Target, a bacterial HTH arsR-type domain-containing protein: MKNINDIMLNPVRMRIIQTIAVRETLTATEICEKISDIPRTTLYRHIKILLDNDILSVISEQKIRGSLERTLAINTGEIVKHNTLENAAQNAFAFLMKKYAILQNYFNDENADPAKDRVFMNSTILMTTDDEFDEFLSELSGLLMKYSFEASKGRKARDISIISTAEEK

Starting design, an 82-residue minibinder: MEKTIEELKEEMRSLRKQMRQVAKESGLEDKVVSLFYLAMPSAGSPLGIFALFPLKPSDNPKLIELGEEFVKVFKEYLKAVQ

Predicted complex (target, then binder):
């Protein structure tokens, strides 16, 4: 059985989830309209994966022109169930291994050009109070929301991962 | 009447301070950040949707109330910066 990180950290599925999260609910047709750079058959396959793993749920159904139209929402309750202290180290390992595999594939490609592609890894220490850090995190969320999750001419998907760790004792 | 980004930031600061105070009074002060982000998994924040580590929700009634108000203000903030 795949770890929830394997389900959710797939680039296509991340875009589906983010697109729904911004609008609260969407139909599969609307998702395909918003993510127009990916073939419909591919999007439907990933939507099925998300539904089969209870990451998305169907909140209503409507028959239109003989076709079933389903409205989809994020199943937040199911996602939260996988985020336990018991699973935390396993979830961290799965997250890191997914990102390692992406970087390994990138650098094994003879055409890799990290300066051109803006591929990098940086680590920075911030010295903040808890209140200052909470404000930083709120602003970081706002910065990410400032940019679009939707396809448009000239856009490329940028996979940005953010890891915050506690101070070592 | 629409609030400015700075007004929304100040409201969030005030709500965070209130949540920290209630958490301190309830013996939960070392978990305030966790309580804050656990109250918001559905706020439309990219950090909230993909929070892959346990942030246990509080069942403290006052923290739940403050968290719901924070989510309301946070959604307004996210719309304002979009």
């Amino acid at each position: 059985m795949k770890n929830i990180n394997d389900i959710m950290l797939n680039p296509v599925r991340m875009r589906i989830i983010q697109t729904i999260a911004v609008r609260e609910t969407l139909t599969a047709t609307e998702i395909c309209e918003k993510i127009s750079d990916i073939p419909r058959t591919t999007l439907y396959r990933h939507i099925k994966i998300l539904l089969d793993n209870d990451i998305l749920s169907v909140i209503s159904e409507q028959k239109i022109r003989g076709s079933l139209e389903r409205t989809l929402a994020i199943n937040t309750g199911e996602i939260v169930k996988h985020n336990t202290l018991e699973n935390a180290a396993q979830n961290a390992f799965a997250f890191l291994m997914k990102k390692y595999a992406i970087l390994q594939n990138y650098f094994n490609d003879e055409n890799a050009d990290p300066a051109k592609d803006r591929v990098f890894m940086n680590s920075t220490i911030l010295m903040t109070t808890d209140d200052e850090f909470d404000e930083f995190l709120s602003e970081l969320s706002g910065l990410l929301m400032k940019y679009s999750f939707e396809a448009s001419k000239g856009r490329k998907a940028r996979d940005i991962s953010i890891i915050s760790t506690a101070e070592e004792k | 009447m629409e609030k400015t980004i700075e007004e929304l930031k100040e409201e969030m600061r005030s709500l965070r301070k209130q949540m920290r105070q209630v958490a301190k009074e309830s013996g939960l002060e070392d978990k305030v950040v966790s309580l804050f982000y656990l109250a918001m998994p559905s706020a439309g924040s990219p950090l909230g949707i993909f929070a892959l580590f346990p942030l246990k929700p509080s069942d403290n009634p006052k923290l739940i109330e403050l968290g719901e108000e924070f989510v309301k203000v946070f959604k307004e903030y996210l719309k304002a910066v979009q």

The site had two main parts. A target helix ran from an acidic stretch (Asp130 to Glu135) through Leu137, Ser141 and Gly142 to Met145, and a largely nonpolar surface included Met8, Val80, Leu85 and Ala88. The binder met them with three helices and a long loop. All structures and effects on binding were predicted by computer, not measured. Each step altered the current lead, initially the starting design.

In step 1, the Y37E and Y77L variant was predicted to bind less tightly than the current lead. Binder Tyr37 had rested against target Leu137, and binder Tyr77 against target Gly142. The variant could not be placed reliably, so any penalty for losing the rings or adding an acid near acidic target residues remained an inference.

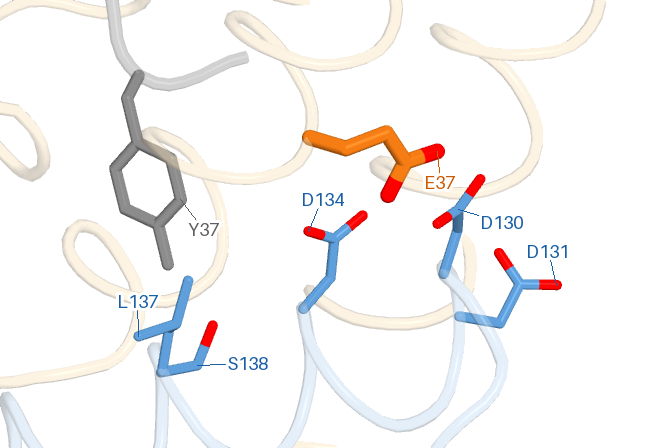
Y37E overlaid on the earlier pose, with the old side chain gray, the new one orange and target residues, including Asp134 and Leu137, blue. In every panel, a dashed line is a polar contact in that particular model; the description keeps to bonds found in a majority of the models.

Step 2 paired F53Y with V81E, which tended to worsen predicted binding. Binder Phe53 had covered target Ala88 and Ala92, while binder Val81 lay over target Gly142. More polar side chains may have suited these small residues poorly, but no dependable pose emerged to show it.

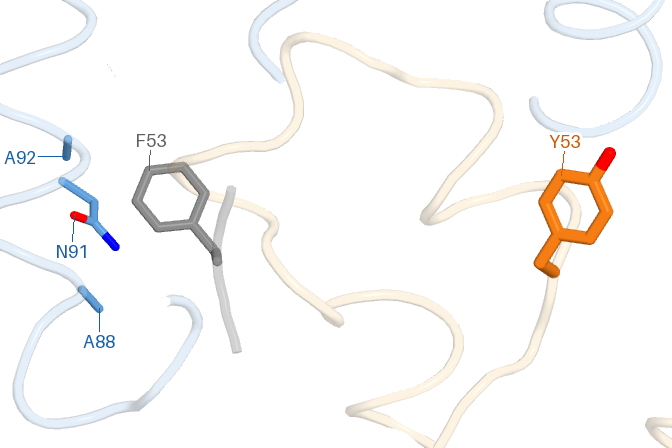
F53Y overlaid on the earlier pose, beside target Ala88, Asn91 and Ala92.

Step 3, R16K with Y37V, seemed to hurt modelled binding. Binder Arg16 had formed a salt bridge to target Glu135 and a hydrogen bond to target Ser138. Lysine offers fewer hydrogen bonds, and valine might not reach target Leu137, although the variant's placement was too uncertain to confirm either explanation.

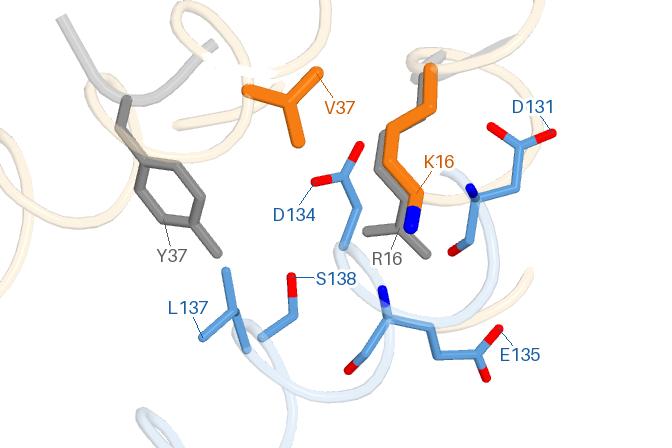
R16K and Y37V overlaid on the earlier pose, near target Glu135, Leu137 and Ser138.

Computationally, the step 4 binder carrying P41L and F50Y bound far more favorably and became the current lead. Binder Leu41 kept proline's contact with target Thr76 but not Val80. Binder Tyr50 only grazed target Asn5, whereas phenylalanine had lain against target Met8, Met14, Ile17 and Gln18. Elsewhere, binder Phe36 and Leu47 both gained target Leu137. Replacing a helical proline may have let the binder settle better, but neither substitution was tested alone.

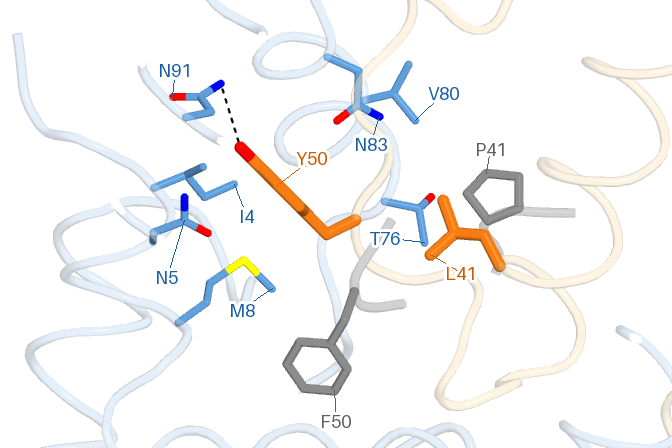
P41L and F50Y with target Asn5, Met8, Thr76 and Val80.

The main point of step 5, R13K with I49V, was that it greatly weakened the predicted interaction. Binder Lys13 lost arginine's salt bridge to target Glu135, and the shorter Val49 only brushed target Met8, Ile17 and Ile79. Binder Arg16 also lost its bridge to Glu135, suggesting damage to both charge pairing and packing.

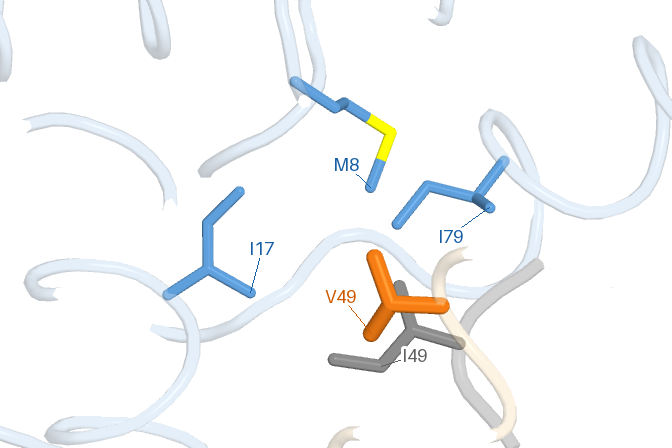
I49V with target Met8, Ile17 and Ile79.

In step 6, the F36L variant was predicted to bind more tightly and became the current lead. Binder Leu36 stayed against target Asp134 but gave up the ring's contact with target Leu137. The smaller side chain may have fitted more easily, though the contacts did not explain the gain.

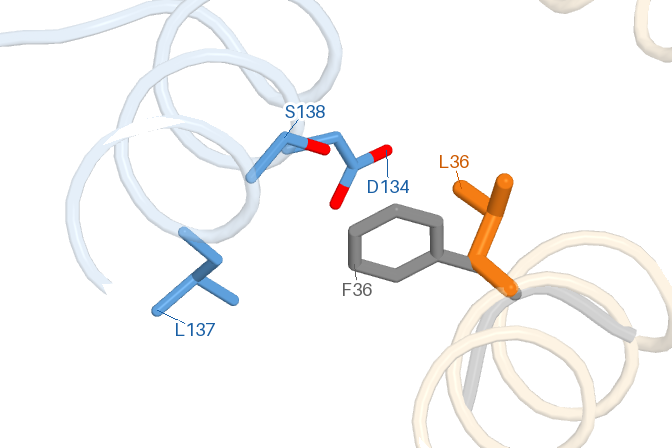
F36L with target Asp134, Leu137 and Ser138.

Step 7 introduced Y50F, which tended to worsen computed binding. Binder Tyr50 had by now settled against target Met8 and Leu9, whereas phenylalanine found no consistent partner. The hydroxyl may have helped position the ring in this particular design.

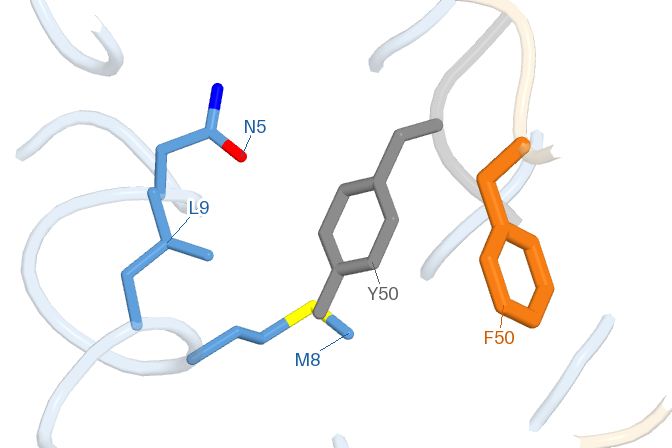
Y50F with target Asn5, Met8 and Leu9.

Step 8, A43K with L78A, seemed to hurt predicted binding badly. Binder Ala78 still reached target Met145 but no longer Ser141, and binder Lys43 lost alanine's faint contacts with target Ala21 and Met145. Salt bridges along the acidic stretch also rearranged. Reduced nonpolar cover was a plausible cause, inseparable here from the added charge.

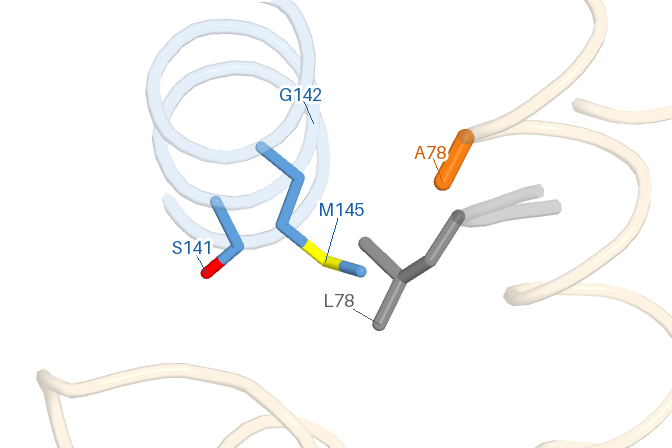
L78A with target Ser141, Gly142 and Met145.

Computationally, the step 9 binder carrying R20G and L36M bound far less favorably than the current lead. Glycine removed the salt bridges from binder Arg20 to target Asp131 and Asp134, and binder Met36 only skimmed Asp134. Glycine's flexibility may also have loosened the binder's first helix.

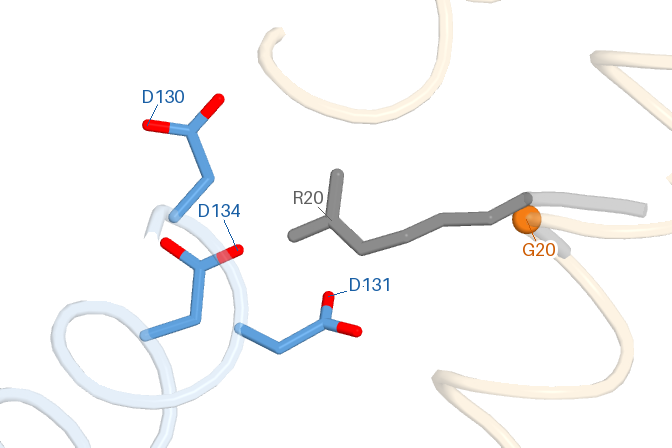
R20G with target Asp130, Asp131 and Asp134.

The thing to know about step 10, L47Y, was that it sharply weakened the modelled interaction. Binder Leu47 had nestled among target Leu137, Leu140, Ser141 and Leu144. Tyrosine was probably too bulky or polar for that pocket, although the variant gave no trustworthy pose.

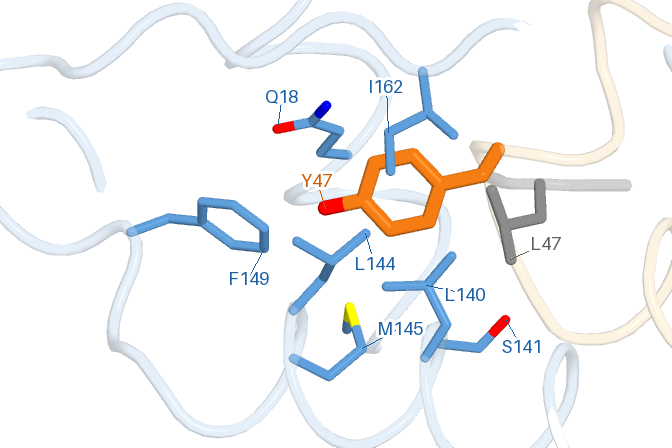
L47Y with target Leu140, Ser141 and Leu144.

In step 11, the L36R and V81Q variant was predicted to bind much less tightly. Binder Arg36 added a salt bridge to target Asp134, and binder Gln81 reached target Lys146 as well as Gly142. However, binder Ile49 and Leu52 lost target Met8 and Ala88, respectively. That nonpolar packing may have been worth more than the new contacts.

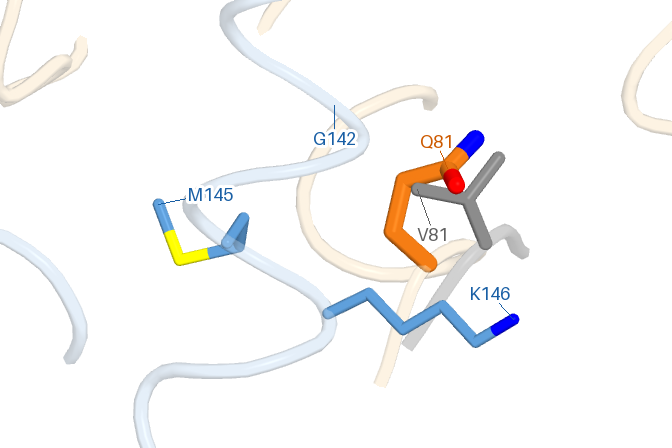
V81Q with target Gly142, Met145 and Lys146.

Step 12 combined F53D and L78F, which worsened predicted binding considerably. Binder Phe78 kept leucine's contacts and added target Gly142. Binder Asp53 lost a light touch on target Leu85, while its neighbors Leu52 and Pro54 came away from target Ala88 and Leu85. A charge may have unsettled the loop, or the larger ring may have displaced binder Phe74, which lost target Ser141.

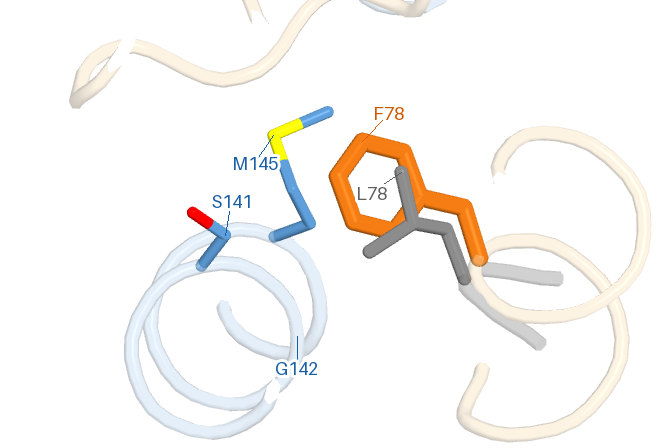
L78F with target Ser141, Gly142 and Met145.

Step 13, Y50F with F70Y, seemed to help modelled binding, and the variant became the current lead. Binder Phe50 lay against target Ile4 and Met8, where tyrosine had met Met8 and Leu9. Since Y50F alone had hurt the same lead, the comparison pointed to F70Y, at least alongside Phe50. The contacts did not show why, as either ring at binder position 70 merely grazed target Ser138.

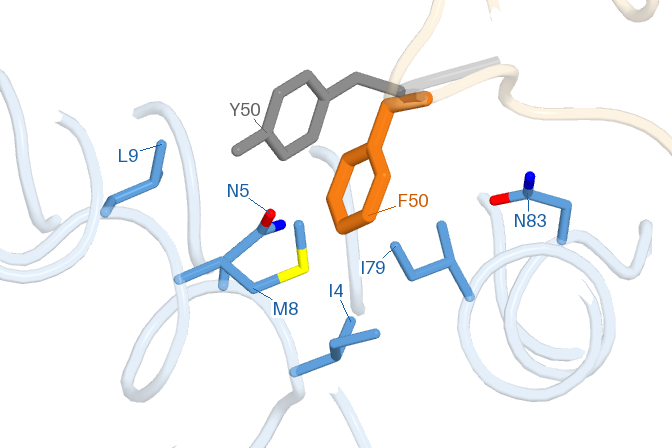
Y50F with target Ile4, Met8 and Leu9.

Computationally, the step 14 binder carrying S45E and P54I bound less favorably than the current lead. Binder Glu45 retained a hydrogen bond to target Ser141, and binder Ile54 touched target Thr84 as well as Leu85. Yet binder Pro46 lost target Leu144, and binder Leu47 lost target Leu137 and Ser141, suggesting that the larger side chains had shifted the loop.

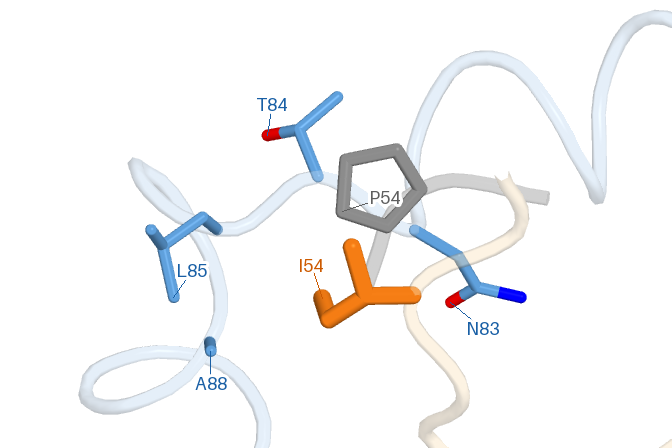
P54I with target Thr84, Leu85 and Ala88.

The main point of step 15, F74P, was that it greatly weakened the predicted interaction. Binder Phe74 had covered target Ser138 and Ser141, while proline made no lasting contact. Lacking a backbone amide hydrogen, proline probably also disturbed the binder's third helix.

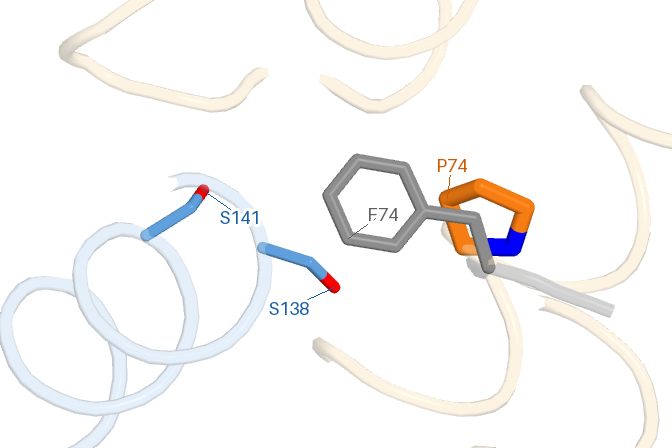
F74P with target Ser138 and Ser141.

In step 16, the S45N and Q82I variant was predicted to bind much less tightly. Binder Ile82 contacted target Met145 as glutamine had, and binder Asn45 added a hydrogen bond to the backbone of target Ser141. Meanwhile, binder Pro46 lost target Leu144 and Met145, and binder Leu47 lost target Leu137. As in step 14, a larger residue at position 45 may have pushed its neighbors away from the target.

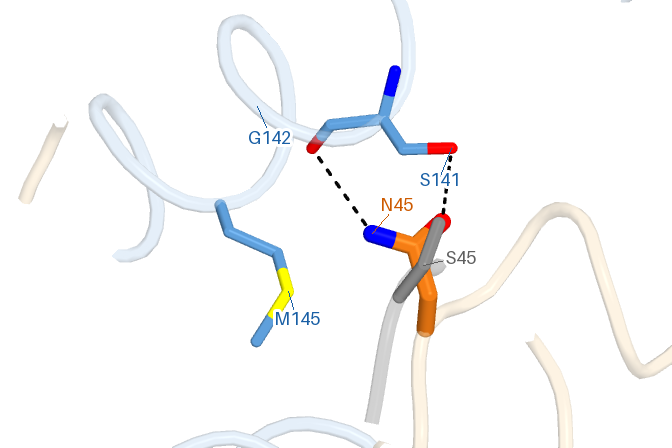
S45N with target Ser141, Gly142 and Met145.

Step 17 paired M40L with I49F, which left predicted binding about the same, so the current lead stayed. Binder Leu40, like methionine, only brushed target Leu137 and Ser141. Binder Phe49 extended beyond target Met8 to Ile17, Ile74 and Ile79, but the broader contact brought the pair no clear advantage.

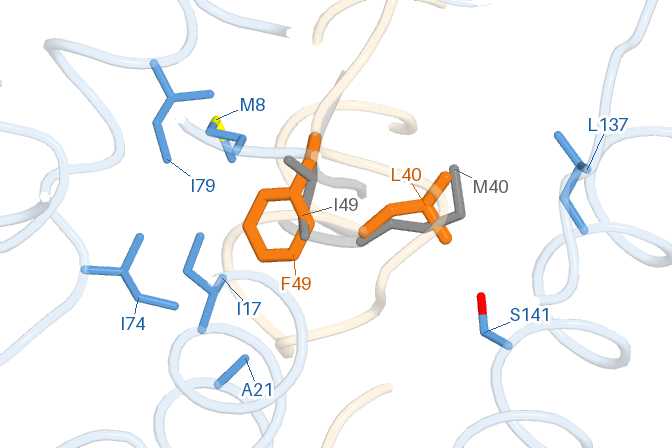
M40L and I49F with target Met8, Ile17, Ile79, Leu137 and Ser141.

The best design overall came from step 13: MEKTIEELKEEMRSLRKQMRQVAKESGLEDKVVSLLYLAMLSAGSPLGIFALFPLKPSDNPKLIELGEEYVKVFKEYLKAVQ

It differed from the start by F36L, P41L and F70Y, with position 50 back at phenylalanine. Its interface was modelled with confidence, and its predicted binding was far better than the starting design's.

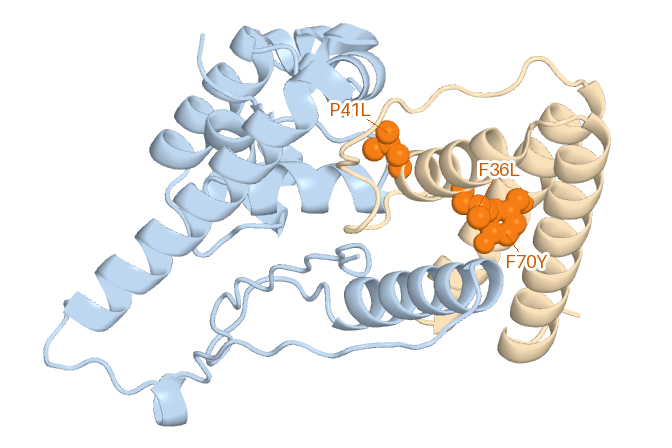
The final complex, with the target pale blue, the binder pale orange and the side chains changed by F36L, P41L and F70Y as orange spheres.

Overall, the predictions favored arginines at binder positions 13, 16 and 20, facing target Asp131, Asp134 and Glu135. In the binder loop, they favored a small Ser45 bonded to target Ser141, with Pro46 and Leu47 seated around target Leu144. Sizeable hydrophobic residues at binder positions 49 and 50 suited the surface near target Met8, while binder Leu52 and Pro54 covered target Ala88 and Leu85. Nonpolar Phe74, Leu78 and Val81 on the binder lined the target helix from Ser138 to Met145. Binder Leu36 was preferred to phenylalanine, whereas support for Leu41 and Tyr70 came from paired substitutions.

The predictions disfavored tyrosine at binder position 47 and proline at 74. With less certainty, because the changes came in pairs, they also argued against replacing the arginines or Tyr37, enlarging Ser45, and making positions 53 or 81 polar. Added salt bridges and hydrogen bonds did not pay off when the loop lost its nonpolar packing.